The starting design was a 90-residue helical minibinder set against YhbY, a bacterial RNA-binding protein involved in ribosome assembly. Its structures and all binding changes described here were computed, and none was confirmed by measurement.

Target sequence: MITTKQRSQLKALANTLKPTVIIGKGDLTDNIINEIEVGLYNHEIVKVSALKSCESSARDMCDDVCRVLGCDPVIVVGNRFVVYKPTDKKDFEHLL

Starting design: GKPTKEEAVKAQYEENKELTLRFVKENPEEKEDVLEVLEESLKELETAQEKIKGGGEEYLVFFKSIEEAEMLADMRKEFLKELIEEVKAQ

Modelled complex:
Amino acid sequence: MITTKQRSQLKALANTLKPTVIIGKGDLTDNIINEIEVGLYNHEIVKVSALKSCESSARDMCDDVCRVLGCDPVIVVGNRFVVYKPTDKKDFEHLL
Amino acid sequence: GKPTKEEAVKAQYEENKELTLRFVKENPEEKEDVLEVLEESLKELETAQEKIKGGGEEYLVFFKSIEEAEMLADMRKEFLKELIEEVKAQ
Repeated sequence: MITTKQRSQLKALANTLKPTVIIGKGDLTDNIINEIEVGLYNHEIVKVSALKSCESSARDMCDDVCRVLGCDPVIVVGNRFVVYKPTDKKDFEHLL
Repeated sequence: GKPTKEEAVKAQYEENKELTLRFVKENPEEKEDVLEVLEESLKELETAQEKIKGGGEEYLVFFKSIEEAEMLADMRKEFLKELIEEVKAQ
């Protein structure tokens, strides 16, 4: 689990990101979880936005994603959340 | 080898652009909500750029300099503007 200082640093970085995963009326599907997992593998950090048609809250979906993928929550605000996981990708310059 | 940070930002943009445009194509009724999300993200990015200019020490963990952080943020901003226009055109 990341430290409070690490989370604060990742929050600052996340403010420069656009959403990479968008969740609509299907809510958090297996395909969406796979998109997040690929994003974490390739980039270590993923920003997710839920559209108005998504019935699940960003907090609940963030909790589910972290449970399933073993990633850390960075921030949940409004209809968005950000997750972090160090990658095993070769030759990757790690964020932390 | 290892991509430059500029190459990584561009690759991330192309990947995310492809996913976003496909989502809108498959869910045309969600187009306006997607645009709203993207417009909010642009606003956040512009705010982040101001913080970087104001001496954002927290960014130096991820970047070699404030100038690098500003340049990469500017790249992401221009890519996001381009994506917004492409979604509108769909």

Binder helix 1 lay along the target's Lys18–Thr20 loop, with Gln12 against target His43 and Phe23 on target Ile22 and Leu51. Helix 2 crossed the target's strands and offered acidic side chains to target Lys25, Lys47, Lys52 and Arg80. Helix 3 and the following loop covered the target helix bearing Gln9, Ala12 and Leu13, while helix 4 reached target Lys18.

For binding to the target, the first design, Lys2Glu with Gln12Phe, was predicted to be detrimental. Loop position 2 only grazed target Asp91 with either charge. In helix 1, Phe12 rested on target His43 as glutamine had, but binder Phe23 lost touch with target Ile22. The ring found no new partner, and the starting sequence remained the working design.

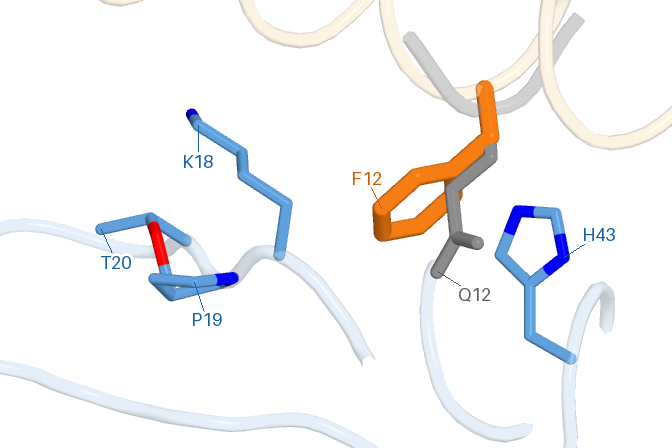
Gln12Phe near target Lys18, Pro19, Thr20 and His43, with the old side chain gray, the new one orange and target residues blue. Each close-up shows one of several predicted models, with close polar atoms joined by dashes; only those that persist from model to model count as bonds in the text.

With Val37Trp and Leu45Gln, both in helix 2, the binder was modelled to hold the target more loosely. Tryptophan kept valine's contacts with target Pro19 and Ser49, added Ile22 and Leu51, and hydrogen-bonded to Ser49. Gln45, however, only brushed target Thr16, where leucine had packed, and binder Asp33 left target Lys52. The indole's wider reach did not make a better design, and the pair was dropped.

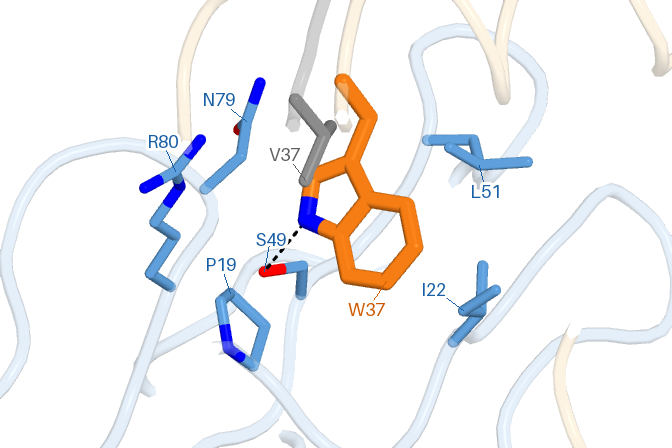
Val37Trp among target Pro19, Ile22, Ser49, Leu51, Asn79 and Arg80.

After Glu39Lys and Arg76Leu, the binder was expected to bind tighter. Position 39 in helix 2 had no lasting target contact either way. In helix 4, arginine had skimmed target Thr16 and Leu17, whereas leucine settled on Leu17, plausibly a better match for that nonpolar side chain. The binder also shifted, and its Gln12 gained a hydrogen bond to target Lys18 and contact with Pro19. This became the working design.

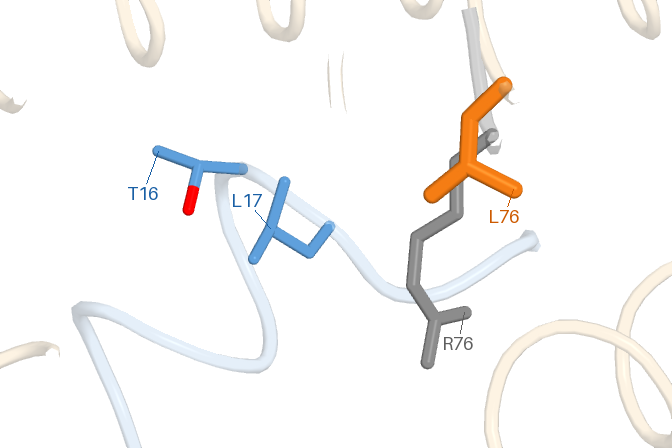
Arg76Leu beside target Thr16 and Leu17.

As a result of Lys43Asn and Ala48Pro in helix 2, predicted affinity fell sharply. Neither residue at position 43 engaged the target. Ala48 had rested on target Thr16, but proline did not, and binder Gln12 lost its bond to target Lys18. Proline lacks the amide hydrogen needed within a helix, so a distorted backbone was a likely cause. Neither substitution was kept.

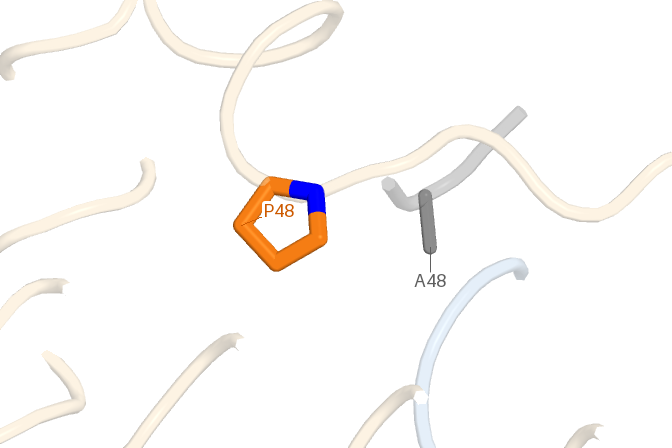
Ala48Pro, with the old binder overlaid on the new pose and no target residue near enough to be drawn.

Carrying Glu29Ala and Val37Ser, the design was predicted to be a much weaker binder than the working design. Both sites lay in helix 2. Alanine gave up a salt bridge to target Lys25, and serine exchanged valine's packing on target Ile22 and Ser49 for hydrogen bonds to Arg80. Such bonds must compete with water and may not have repaid the losses. The pair was discarded.

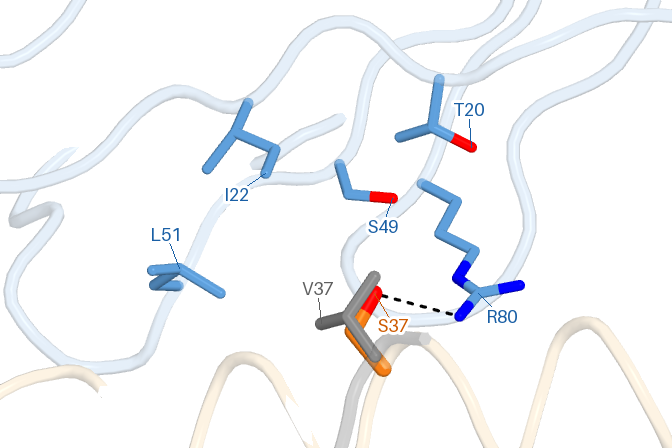
Val37Ser with target Thr20, Ile22, Ser49, Leu51 and Arg80.

Leu72Tyr with Lys81Glu, both in helix 4, was computed to benefit binding. Leu72 had made no stable target contact, but the longer tyrosine reached target Leu17, as did binder Val9. Position 81 stayed clear of the target. Fuller cover of Leu17 was the likelier explanation, although the charge reversal was not tested alone. Both substitutions entered the working design.

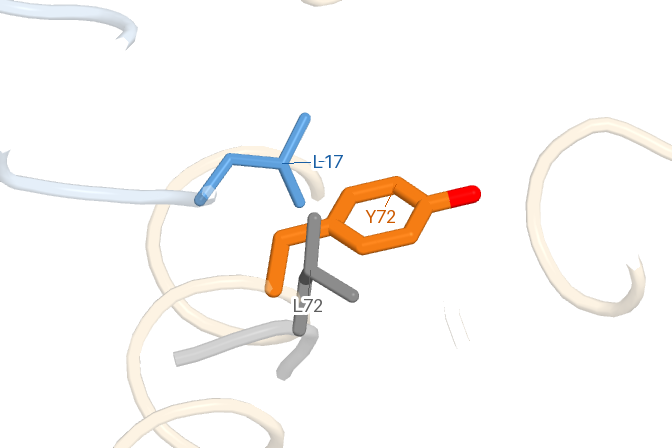
Leu72Tyr next to target Leu17.

With Ser41Ala and Val61Ile, the binder was modelled to bind much like the working design. In helix 2, alanine grazed target Thr20 as serine had, and in helix 3, isoleucine lay on target Gln9 as valine had. These conservative exchanges neither made nor broke a contact, and they were not adopted.

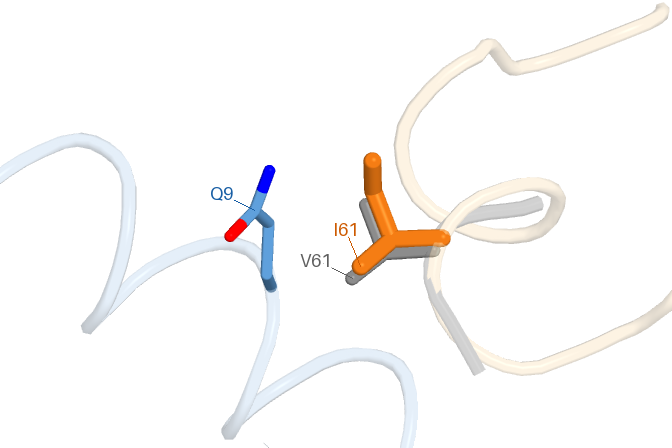
Val61Ile against target Gln9.

After Gln12Phe and Asn16Phe in helix 1, the binder was expected to bind far more loosely. Gln12 had hydrogen-bonded to target Lys18, and Asn16 to the backbone of target Thr20. The new rings packed on target Lys18, Pro19, Thr20 and His43 between them, but could make neither bond. Binder Tyr13 also lost its hydrogen bond to the backbone of target Leu17. This loop appeared to need polar partners, and the amides stayed.

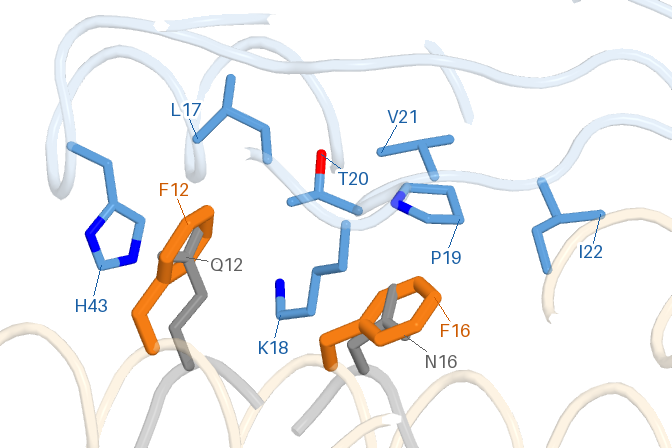
Asn16Phe and Gln12Phe along target Leu17 to Ile22 and His43.

As a result of Phe23Val and Phe79Ala, computed affinity decreased. From helix 1, Phe23 had spanned target Ile22, Gly24 and Leu51, whereas valine scarcely reached Ile22. In helix 4, alanine lost Phe79's faint contact with target Pro19, and binder Tyr72 came off target Leu17. The smaller side chains probably left nonpolar surface uncovered, so both phenylalanines were retained.

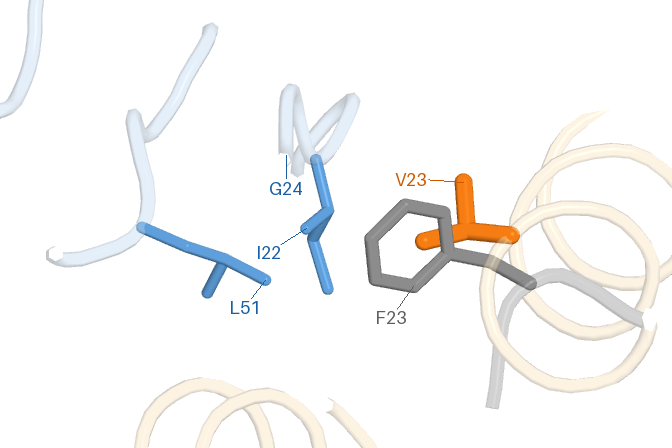
Phe23Val facing target Ile22, Gly24 and Leu51.

Carrying Gln12Tyr and Leu45Phe, the design was predicted to be a far weaker binder. Tyr12 lay on target Thr20 and His43, and despite its hydroxyl it did not reproduce glutamine's bond to Lys18. Phe45 spread from target Thr16 onto Leu17 and Lys18, while binder Val9 and Tyr72 lost Leu17. The new ring may simply have displaced existing contacts. The working design was unchanged.

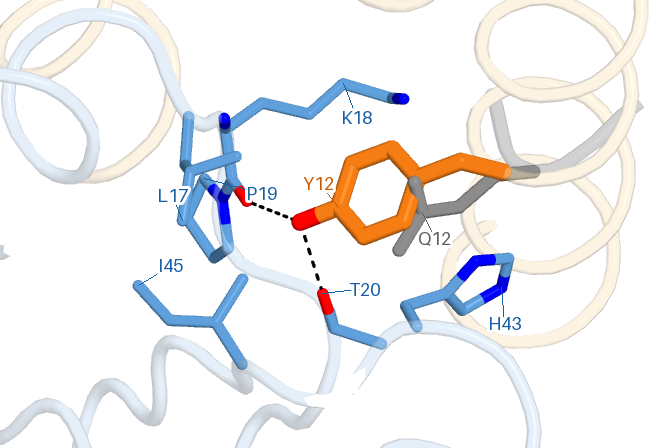
Gln12Tyr near target Leu17 to Thr20, His43 and Ile45.

For binding, Ser41Asp with Leu45Arg in helix 2 was predicted to be beneficial. Serine had hardly engaged target Thr20, but aspartate formed salt bridges with Lys47 and Arg80, basic neighbors on the target's strands. Arg45 only skimmed target Asn15 and Thr16, giving up leucine's packing on Thr16. The charge pairing was thus the more plausible source of the gain, and both substitutions were carried forward.

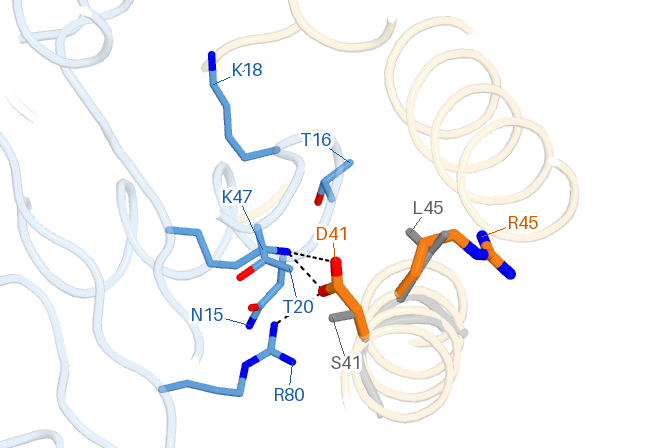
Ser41Asp and Leu45Arg with target Asn15, Thr16, Lys18, Thr20, Lys47 and Arg80.

With Phe23Asn and Tyr59His, the binder was modelled to grip the target less tightly. In helix 3, histidine kept tyrosine's contact with target Ala12 and added a hydrogen bond to Thr16. Asn23, however, abandoned target Gly24 and Leu51 and only brushed Ile22. The lost aromatic packing probably outweighed the new bond, and the pair was set aside.

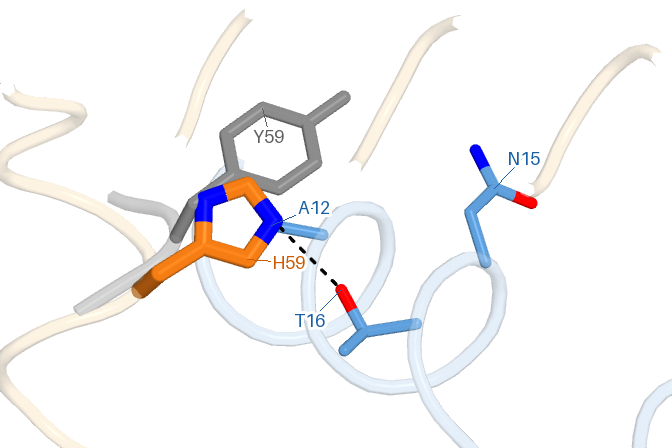
Tyr59His beside target Ala12, Asn15 and Thr16.

After Phe23Val and Glu40His, weaker binding was expected. Valine again fell short, just grazing target Ile22 and Leu51. In helix 2, His40 packed on target Arg80, which glutamate had only brushed, but it removed a negative charge near that basic residue. The recurring decline with smaller residues at position 23 pointed to the ring's importance, and the working design stood.

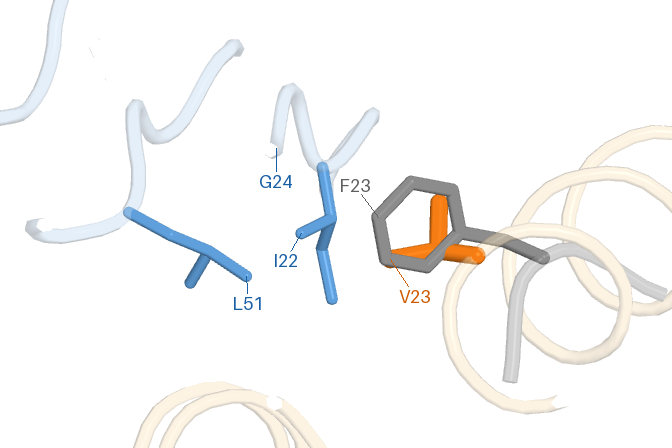
Phe23Val opposite target Ile22, Gly24 and Leu51.

As a result of Asn16Asp and Leu76Pro, predicted affinity declined. Aspartate gained a salt bridge to target Lys18 but lost asparagine's bond to the Thr20 backbone, and binder Gln12 no longer bonded to Lys18. Pro76 touched target Lys18 instead of Leu17 and may have strained helix 4. The new ion pair came at the expense of established contacts, and neither substitution was kept.

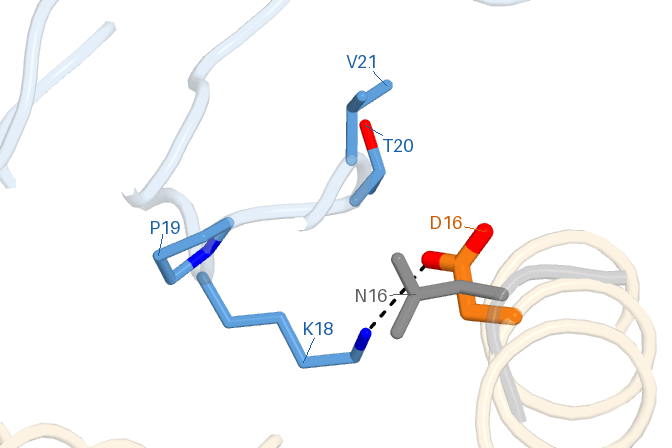
Asn16Asp with target Lys18, Pro19, Thr20 and Val21.

Carrying Leu19Arg and Phe62Arg, the design was predicted to be a weaker binder than the working design. In helix 1, Arg19 turned leucine's contact with target Glu35 into a salt bridge. In the loop after helix 3, Phe62 had nestled among target Gln9, Leu10, Leu13 and Leu95. Arginine bonded to the backbone of target His94 and Leu95 but left Gln9 and Leu10, probably fitting this largely nonpolar site poorly. The pair was dropped.

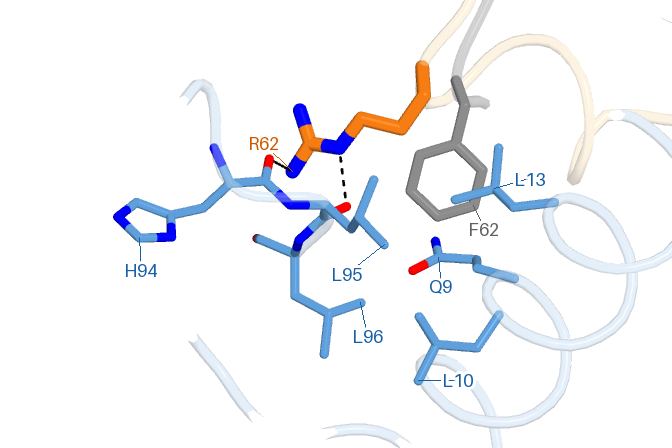
Phe62Arg among target Gln9, Leu10, Leu13, His94, Leu95 and Leu96.

Glu29Asp with Phe62Tyr was computed to be strongly detrimental to binding. Asp29 formed a salt bridge with target Lys25, which glutamate had only grazed in the working design. Tyr62 kept target Gln9 and Leu13 but lost Leu10 and Leu95, and binder Val37 came off target Ile22 and Ser49. The added hydroxyl may have been hard to accommodate among the leucines, unsettling the wider interface. Neither substitution was adopted.

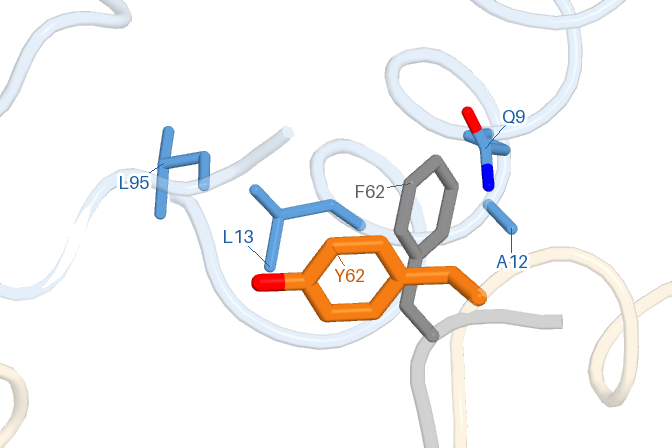
Phe62Tyr with target Gln9, Ala12, Leu13 and Leu95, the old binder overlaid on the new pose.

With Leu19Gln and Glu58Val, the binder was modelled to bind about as well as the working design. Glutamine lay against target Glu35 as leucine had. In helix 3, valine kept glutamate's contact with target Gln9 but not Ala12. Binder Arg22 gained a salt bridge to target Glu35 while binder Tyr13 left target Leu17, so gains and losses may have cancelled. The working design was retained.

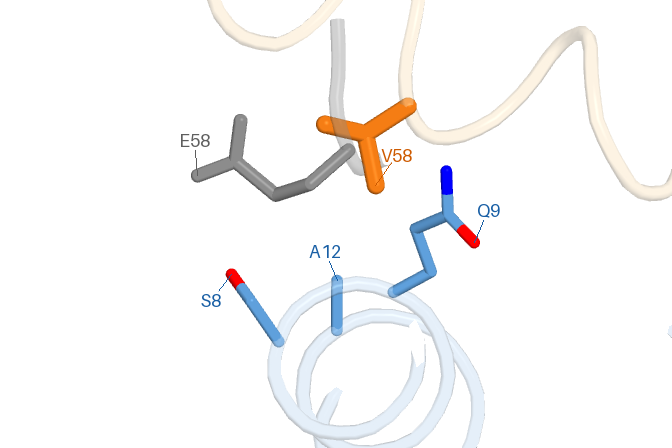
Glu58Val near target Ser8, Gln9 and Ala12.

The best design overall therefore carried Glu39Lys, Ser41Asp, Leu45Arg, Leu72Tyr, Arg76Leu and Lys81Glu. It was predicted to bind far better than the starting design, with a confidently modelled interface.

Final design: GKPTKEEAVKAQYEENKELTLRFVKENPEEKEDVLEVLKEDLKERETAQEKIKGGGEEYLVFFKSIEEAEMYADMLKEFLEELIEEVKAQ

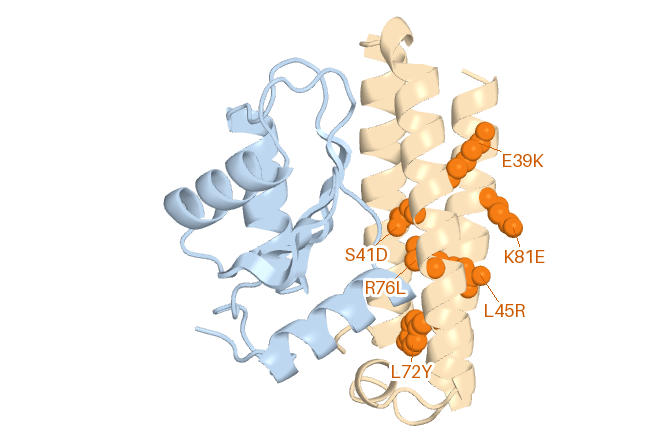
The final complex, with the target pale blue, the binder pale orange and side chains that differ from the start as orange spheres.

Because substitutions came in pairs, the preferences of individual positions remained inferences. The predictions favored nonpolar cover at three target sites: Phe62 among Leu10, Leu13 and Leu95; Tyr72 and Leu76 on Leu17; and Phe23, Val34 and Val37 around Ile22 and Leu51. They favored amides at binder positions 12 and 16, hydrogen-bonding to target Lys18 and the Thr20 backbone, and an aspartate at 41 facing target Lys47 and Arg80. Similar-sized replacements at 19 and 61 appeared to be tolerated.

The predictions disfavored designs with aromatic rings at 12 or 16, smaller residues at 23, tryptophan or serine at 37, a hydroxyl or charge at 62, or proline in the contacting helices. New polar contacts were favored where a side chain had been doing little, and generally not where they came at the cost of existing packing or hydrogen bonds.